Interviewer: The target is a bacterial DUF4253 domain-containing protein, or possibly one domain of it.

Target sequence: MINLEVIKHYQTNGINCDVTTKDVINKLQDWDRRFGVTISDVEHDQVTVYFQTLPDNLQELAIEIYDFCPDVIDQGYGCMDDMLSMMSESSQEINEEIRALLEGVDMDNPDFGLQILANVLKIEQKVSLWWD

Starting nanobody, numbered sequentially along the chain: QVQLVESGGGSAQPGGSLRLSCAVSGSELNMKKIGWFRQAPGKQRELVARITMRKGTINYADSVKGRFTISRDNGWNTVYLQSNSLKPEDSAVYYCNVRIYELLEGTPESYWGQGTQVTVSS

The two are predicted to dock like this:
Amino acid sequence: MINLEVIKHYQTNGINCDVTTKDVINKLQDWDRRFGVTISDVEHDQVTVYFQTLPDNLQELAIEIYDFCPDVIDQGYGCMDDMLSMMSESSQEINEEIRALLEGVDMDNPDFGLQILANVLKIEQKVSLWWD
Amino acid sequence: QVQLVESGGGSAQPGGSLRLSCAVSGSELNMKKIGWFRQAPGKQRELVARITMRKGTINYADSVKGRFTISRDNGWNTVYLQSNSLKPEDSAVYYCNVRIYELLEGTPESYWGQGTQVTVSS
Repeated sequence: MINLEVIKHYQTNGINCDVTTKDVINKLQDWDRRFGVTISDVEHDQVTVYFQTLPDNLQELAIEIYDFCPDVIDQGYGCMDDMLSMMSESSQEINEEIRALLEGVDMDNPDFGLQILANVLKIEQKVSLWWD
Repeated sequence: QVQLVESGGGSAQPGGSLRLSCAVSGSELNMKKIGWFRQAPGKQRELVARITMRKGTINYADSVKGRFTISRDNGWNTVYLQSNSLKPEDSAVYYCNVRIYELLEGTPESYWGQGTQVTVSS
């Protein structure tokens, strides 16, 4: 059973996205039943979730994450094209870790952020949830 | 390397004003939120005011609403806190905080300034 007292202590939520602390607790309990989860890096508007097991269809999990926590994509992985442009303009090289996240990703697909999130889930078995 | 430098602190009489500034420097930064926290002796650090970079949403602590105003310059290098109608309970060390998206972490990370003291006479 996952211990969510830290979520209650911080009152972790995404209220700007209509996600209450109760919604966070319910989602984490659901993911714990389905996948086995632990959490870290808890703040008022942030939590990192580690999955013990993953479903076969990582794209479906990525969509579920996006529906629950839009900023993971809308202000994160869905902005990868802008981030790569900024790195190029400052002469920063794309290291091996970034290349792994981009493996098989079609950057011309408007849903490239979800493809990247699926790679993050596959490689790291975690997602950092945060609401702006 | 990200650096935040606060300035503008000092002493004020009740009802007075101070303008705090925070200069942010470093290479091209994906800043998501920037704002001010404060900590009085024996108390937890608390949010005072914060701006989100994309939406421009401003959040104030209830204790400062109507008295404090947060703003930033157009270049996003400096954020200000105009602190009016100061009260003794506003005395604290004020910290600038920026949340910068870190791609490999997948989340904004917090960076803090060194703090600037604000003291309001009792």

Designer: Every structure and binding outcome here is a prediction, with no laboratory measurement behind it.

Interviewer: The first trial is N30→R/P108→Y. What do those nanobody residues touch?

Designer: N30, in CDR1, grazes the target's M83, and P108, in CDR3, rests on its W130. The model rates the variant much less likely to bind than the starting design, our baseline. It finds no reliable pose, and neither mutation can be blamed individually.

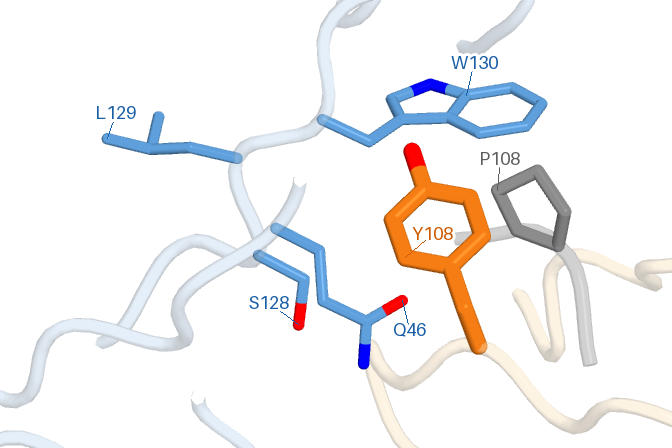
P108→Y near target Q46, S128 and W130, with the old side chain gray, the new one orange and target residues blue. In every panel, a dashed line is a polar contact in that particular model; the text counts only contacts that most of the models share.

Interviewer: What about L104→I alone?

Designer: L104, in CDR3, lies against E97 on a target helix. Predicted binding becomes far less likely, with no dependable pose. Isoleucine is equally greasy but branches closer to the backbone, so shape probably matters here.

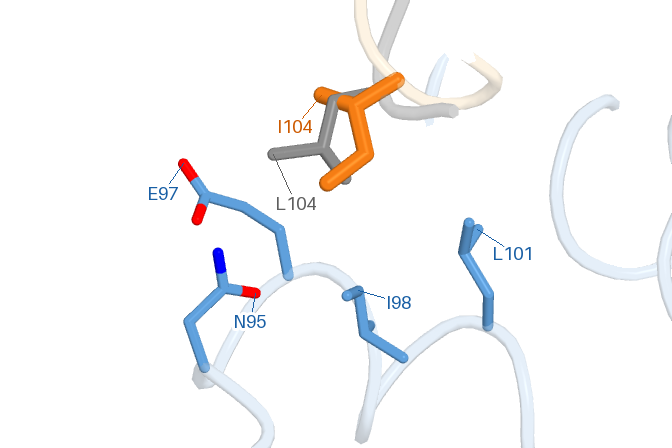
L104→I beside target E97, I98 and L101.

Interviewer: And T52→N/Y101→G/T107→I/P108→Y?

Designer: T52, in CDR2, touches the target's D132. In CDR3, Y101 covers target G76, M83 and W130, T107 hydrogen-bonds to Q46 and touches S128, and P108 meets W130. This variant is much less likely to bind, by the model, and cannot be placed confidently. Losing an aromatic ring and a hydrogen-bonding hydroxyl together may be costly.

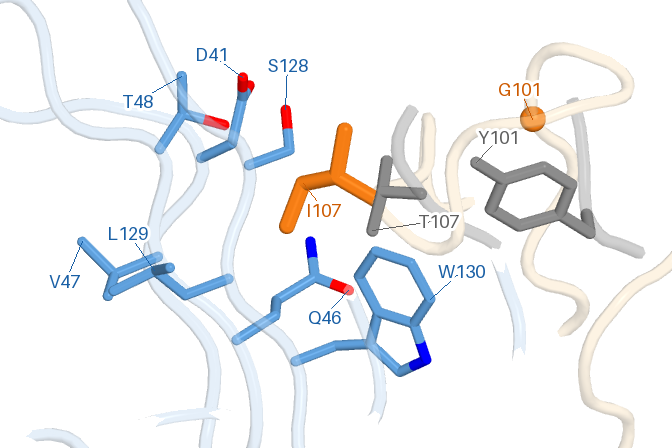
T107→I/Y101→G near target Q46, S128 and W130.

Interviewer: How does E105→D/G106→N fare?

Designer: In CDR3, E105 brushes the target's S128, while G106's backbone hydrogen-bonds to its W130. The predicted chance of binding falls sharply. With no trustworthy pose, there are no contacts to explain why.

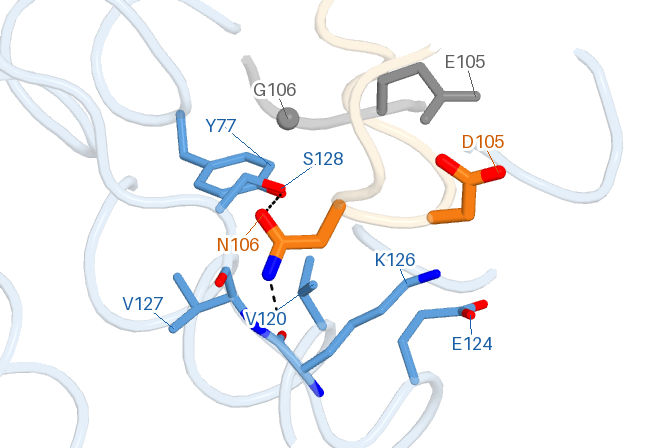
G106→N/E105→D near target Y77, K126 and S128.

Interviewer: Next is K33→Y/T52→Y.

Designer: K33, in CDR1, forms a salt bridge with target D45, hydrogen-bonds to W131's backbone and, like T52, touches D132. The model finds binding far less likely and settles on no pose. Removing a positive charge while adding two bulky rings plausibly suits this acidic patch poorly.

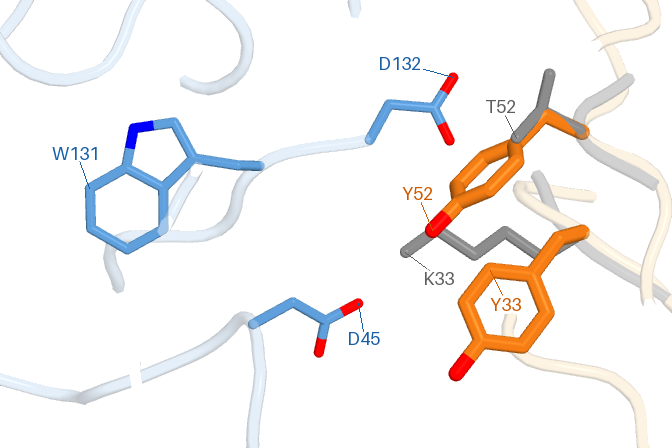
T52→Y/K33→Y laid onto the earlier design's pose, near target D45, W131 and D132.

Interviewer: What happens with R50→K/T107→I?

Designer: R50, in CDR2, only just reaches target D45, and T107 has its hydrogen bond to target Q46. Binding is predicted to be much less likely, without a credible pose. Isoleucine cannot make that side-chain bond, though the lysine could also contribute.

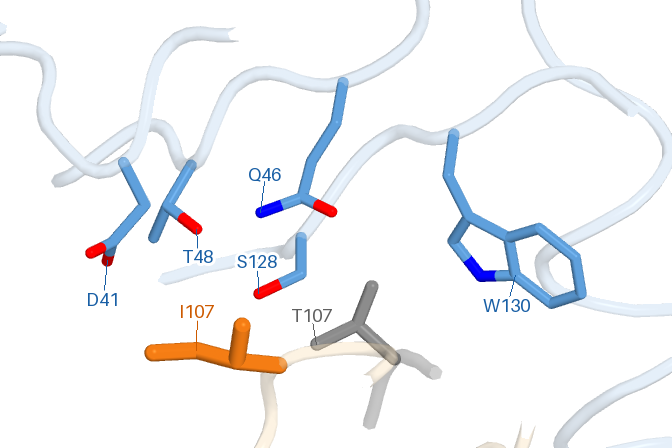
T107→I near target Q46, T48 and S128.

Interviewer: And R50→P/Y101→N/L103→R/L104→M?

Designer: R50 skims target D45, Y101 lies on G76, M83 and W130, and L104 meets E97. L103, also in CDR3, nestles among target Y77, M80, M83 and I98. The variant comes out far less likely to bind, and the model cannot position it reliably. A charge in that greasy pocket is one suspect among several.

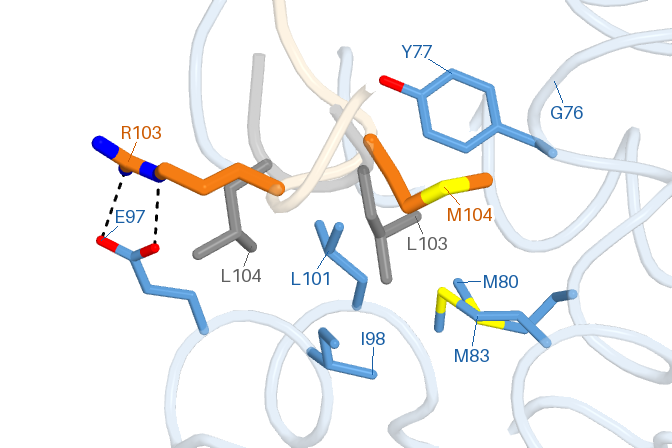
L104→M/L103→R near target Y77, M80, M83 and E97.

Interviewer: What does T52→E/R54→K do?

Designer: These CDR2 residues touch the target's D132 and Q75, respectively. By the model, the pair makes binding much less likely, leaving no convincing pose. Glutamate may repel D132, but its effect isn't isolated.

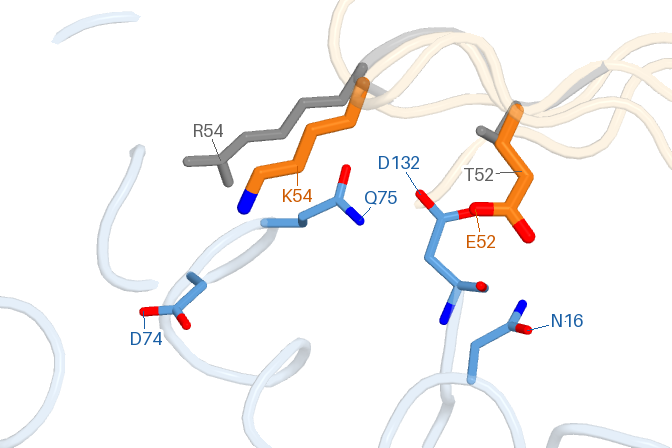
R54→K/T52→E laid onto the earlier design's pose, near target D74, Q75 and D132.

Interviewer: Take N30→R/K32→L/R54→K/L103→F.

Designer: N30 grazes target M83, R54 touches Q75, and L103 occupies the greasy pocket. K32, in CDR1, lies against target Q75 and W130 and hydrogen-bonds to Q75's backbone. This design is predicted to be more likely to bind, and becomes the baseline.

R30 now touches target C79, L32 keeps the packing without the hydrogen bond, and K54 bonds to D74's backbone. F103 meets target Y77, C79, M80 and M83. Elsewhere, the nanobody's K33 switches its salt bridge from D45 to D132, its E28 reaches M87, and its T52 and Y101 let go of D132 and M83, respectively. Better hydrophobic packing may help, but the four mutations share the credit.

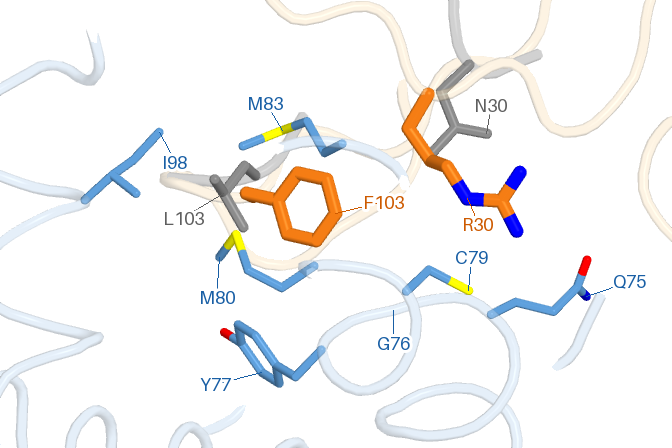
L103→F/N30→R near target Y77, C79, M80 and M83.

Interviewer: From there, K33→G/Y101→I?

Designer: K33 pairs with target D132, and Y101 rests on target G76 and W130. The modelled likelihood of binding drops steeply, and no firm pose emerges. Giving up both a salt bridge and an aromatic face probably removes too much support.

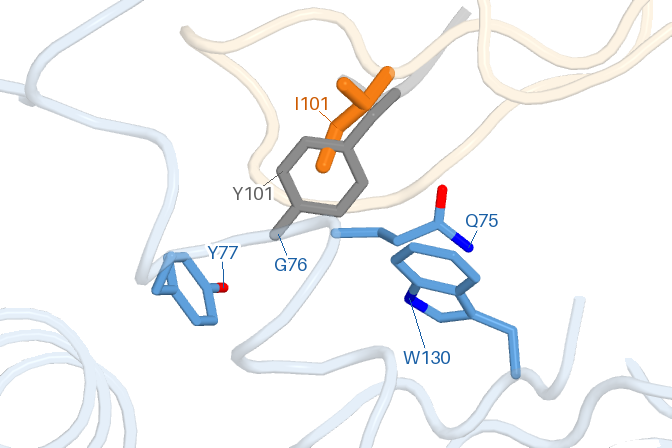
Y101→I near target G76, Y77 and W130.

Interviewer: What about E28→Y?

Designer: E28, in CDR1, touches the target's M87. Tyrosine makes binding more likely in the model, so it joins the baseline. It packs against target M83, M87, N95 and I98 and hydrogen-bonds to the backbones of E93 and N95. A ring with a polar tip seems to suit this greasy patch and adjoining loop better than a carboxylate. Meanwhile, the nanobody's T107 regains a bond to Q46 but leaves S128, and its F103 leaves Y77.

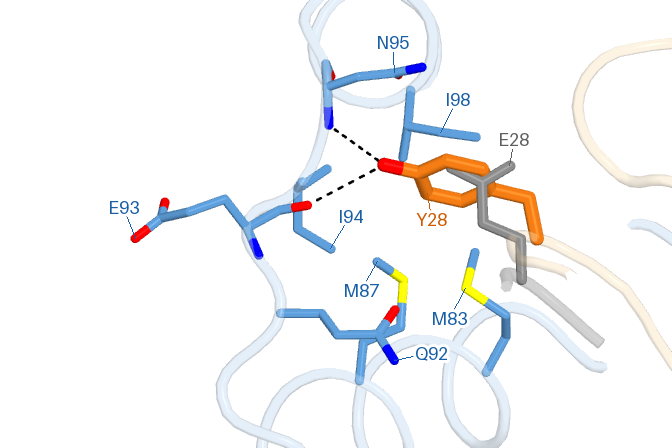
E28→Y near target M83, M87, E93, N95 and I98.

Interviewer: And G106→P/T107→I?

Designer: G106 now only skims target Y77, S128 and W130, while T107 bonds to Q46. The prediction is that this variant is less likely to bind. Proline adds no real contact, and isoleucine trades the hydrogen bond for packing on target D41 and S128. The nanobody's K54 gains a bond to D132's backbone, but its L104 loses E97. Proline may constrain the loop awkwardly, or the threonine hydroxyl may be missed.

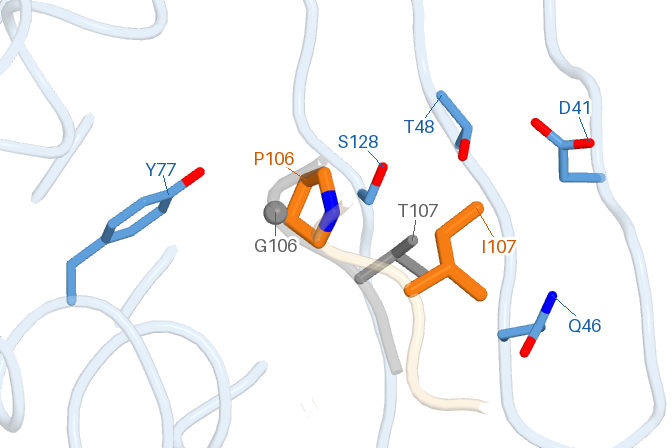
T107→I/G106→P near target D41, Q46, Y77 and S128.

Interviewer: How about F103→Y/G106→H?

Designer: F103 sits on target C79, M80 and M83, and G106 has just those glancing contacts. The model judges this pair more likely to bind, and both enter the baseline.

Y103 hydrogen-bonds to the backbone of target G76 and packs on G76, Y77, M80 and M83. H106 reaches target L101, V120 and E124, hydrogen-bonds to Y77, and bonds through its backbone to S128. The nanobody's Y101 also bonds to Y77 and its K54 gains D71 and D132, though its T107 releases Q46. Both new rings plausibly help by combining packing with polar bonds.

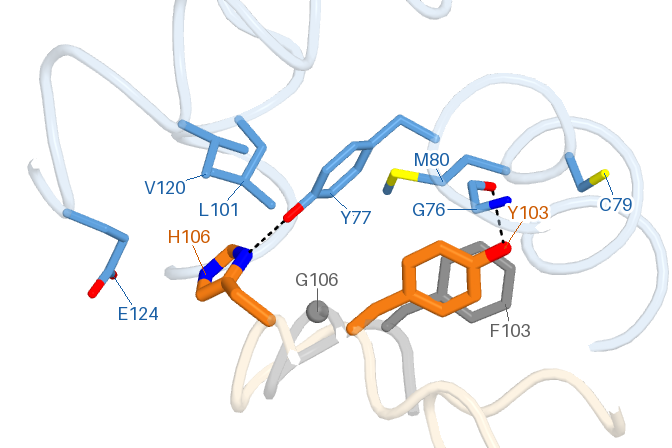
F103→Y/G106→H near target G76, Y77, M80, V120 and E124.

Interviewer: What does P108→Y do by itself?

Designer: P108 packs against target Q46 and W130, with a backbone hydrogen bond to Q46. The mutant is less likely to bind, by the model. Tyrosine touches target S128 and W130 but loses Q46. The nanobody's K54 also loses D71 and D132, and its R99 loses a salt bridge to D132. These distant losses suggest the bigger residue shifts how the nanobody sits.

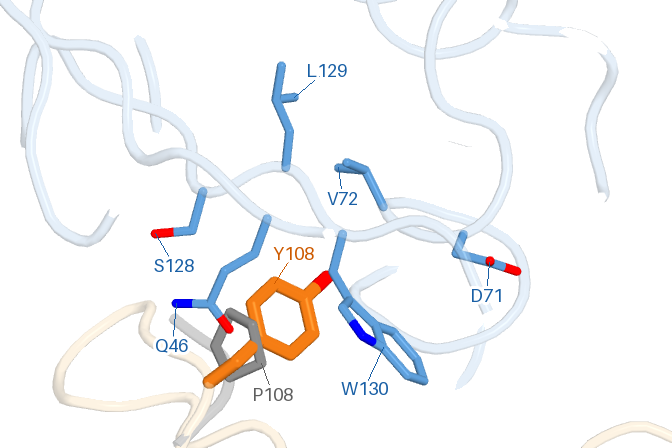
P108→Y near target Q46, S128 and W130.

Interviewer: And R30→V/Y103→F/L104→I/H106→N?

Designer: R30 touches target C79 and forms a salt bridge with D82. Y103 and H106 hold the contacts just described, and L104 lies on target E97 and I98. Predicted binding is far less likely.

Valine loses the salt bridge, phenylalanine the bond to G76, and isoleucine the E97 contact. Asparagine keeps its hydrogen bonds but misses target L101 and E124. The nanobody's K54 again loses D71 and D132, and its R99 loses D132. The losses probably add up, although L104→I was also harmful alone.

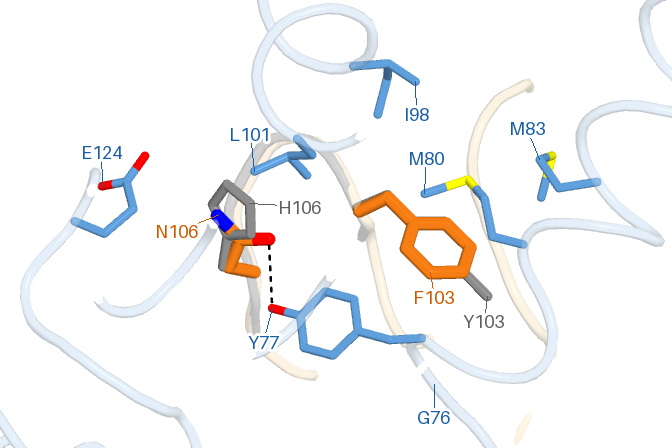
Y103→F/H106→N near target G76, Y77, M80, L101 and E124.

Interviewer: Which design comes out best overall?

Designer: The one carrying E28→Y/N30→R/K32→L/R54→K/L103→Y/G106→H. The model places it confidently and rates it far more likely to bind than the start.

Its sequence: QVQLVESGGGSAQPGGSLRLSCAVSGSYLRMLKIGWFRQAPGKQRELVARITMKKGTINYADSVKGRFTISRDNGWNTVYLQSNSLKPEDSAVYYCNVRIYEYLEHTPESYWGQGTQVTVSS

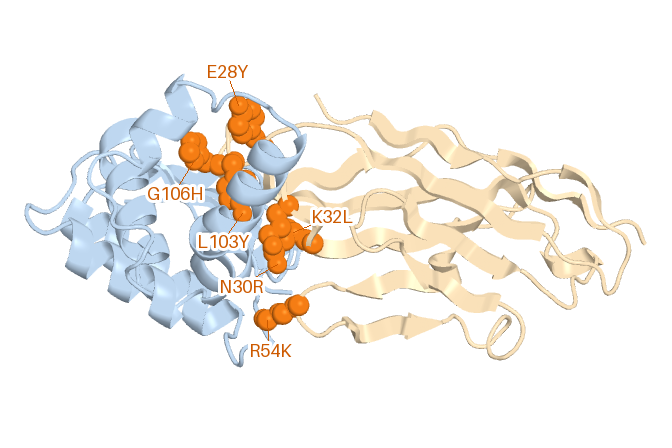
The whole final complex, with the target pale blue, the nanobody pale orange and side chains that differ from the start as orange spheres.

Interviewer: What does this target want from a binder?

Designer: The predictions favor rings that both pack and hydrogen-bond. The nanobody's Y28 and Y103 cover the target's methionine-rich helical surface, while its Y101 and H106 bond to target Y77. Of these, only Y28 shows its benefit in isolation.

Around the edges, they favor positive charges facing aspartates: binder R30 with target D82, K33 with D132, K54 with D71, and R99 with D45 and D132. Binder L32 and P108 pack on target W130, L104 fits against E97 and I98, and T107 hydrogen-bonds to S128.

On the nanobody, avoid isoleucine at 104 and tyrosine at 108, each unfavorable alone. Be wary too of replacing K33, T52, Y101 or T107, though that evidence comes only from combined mutations.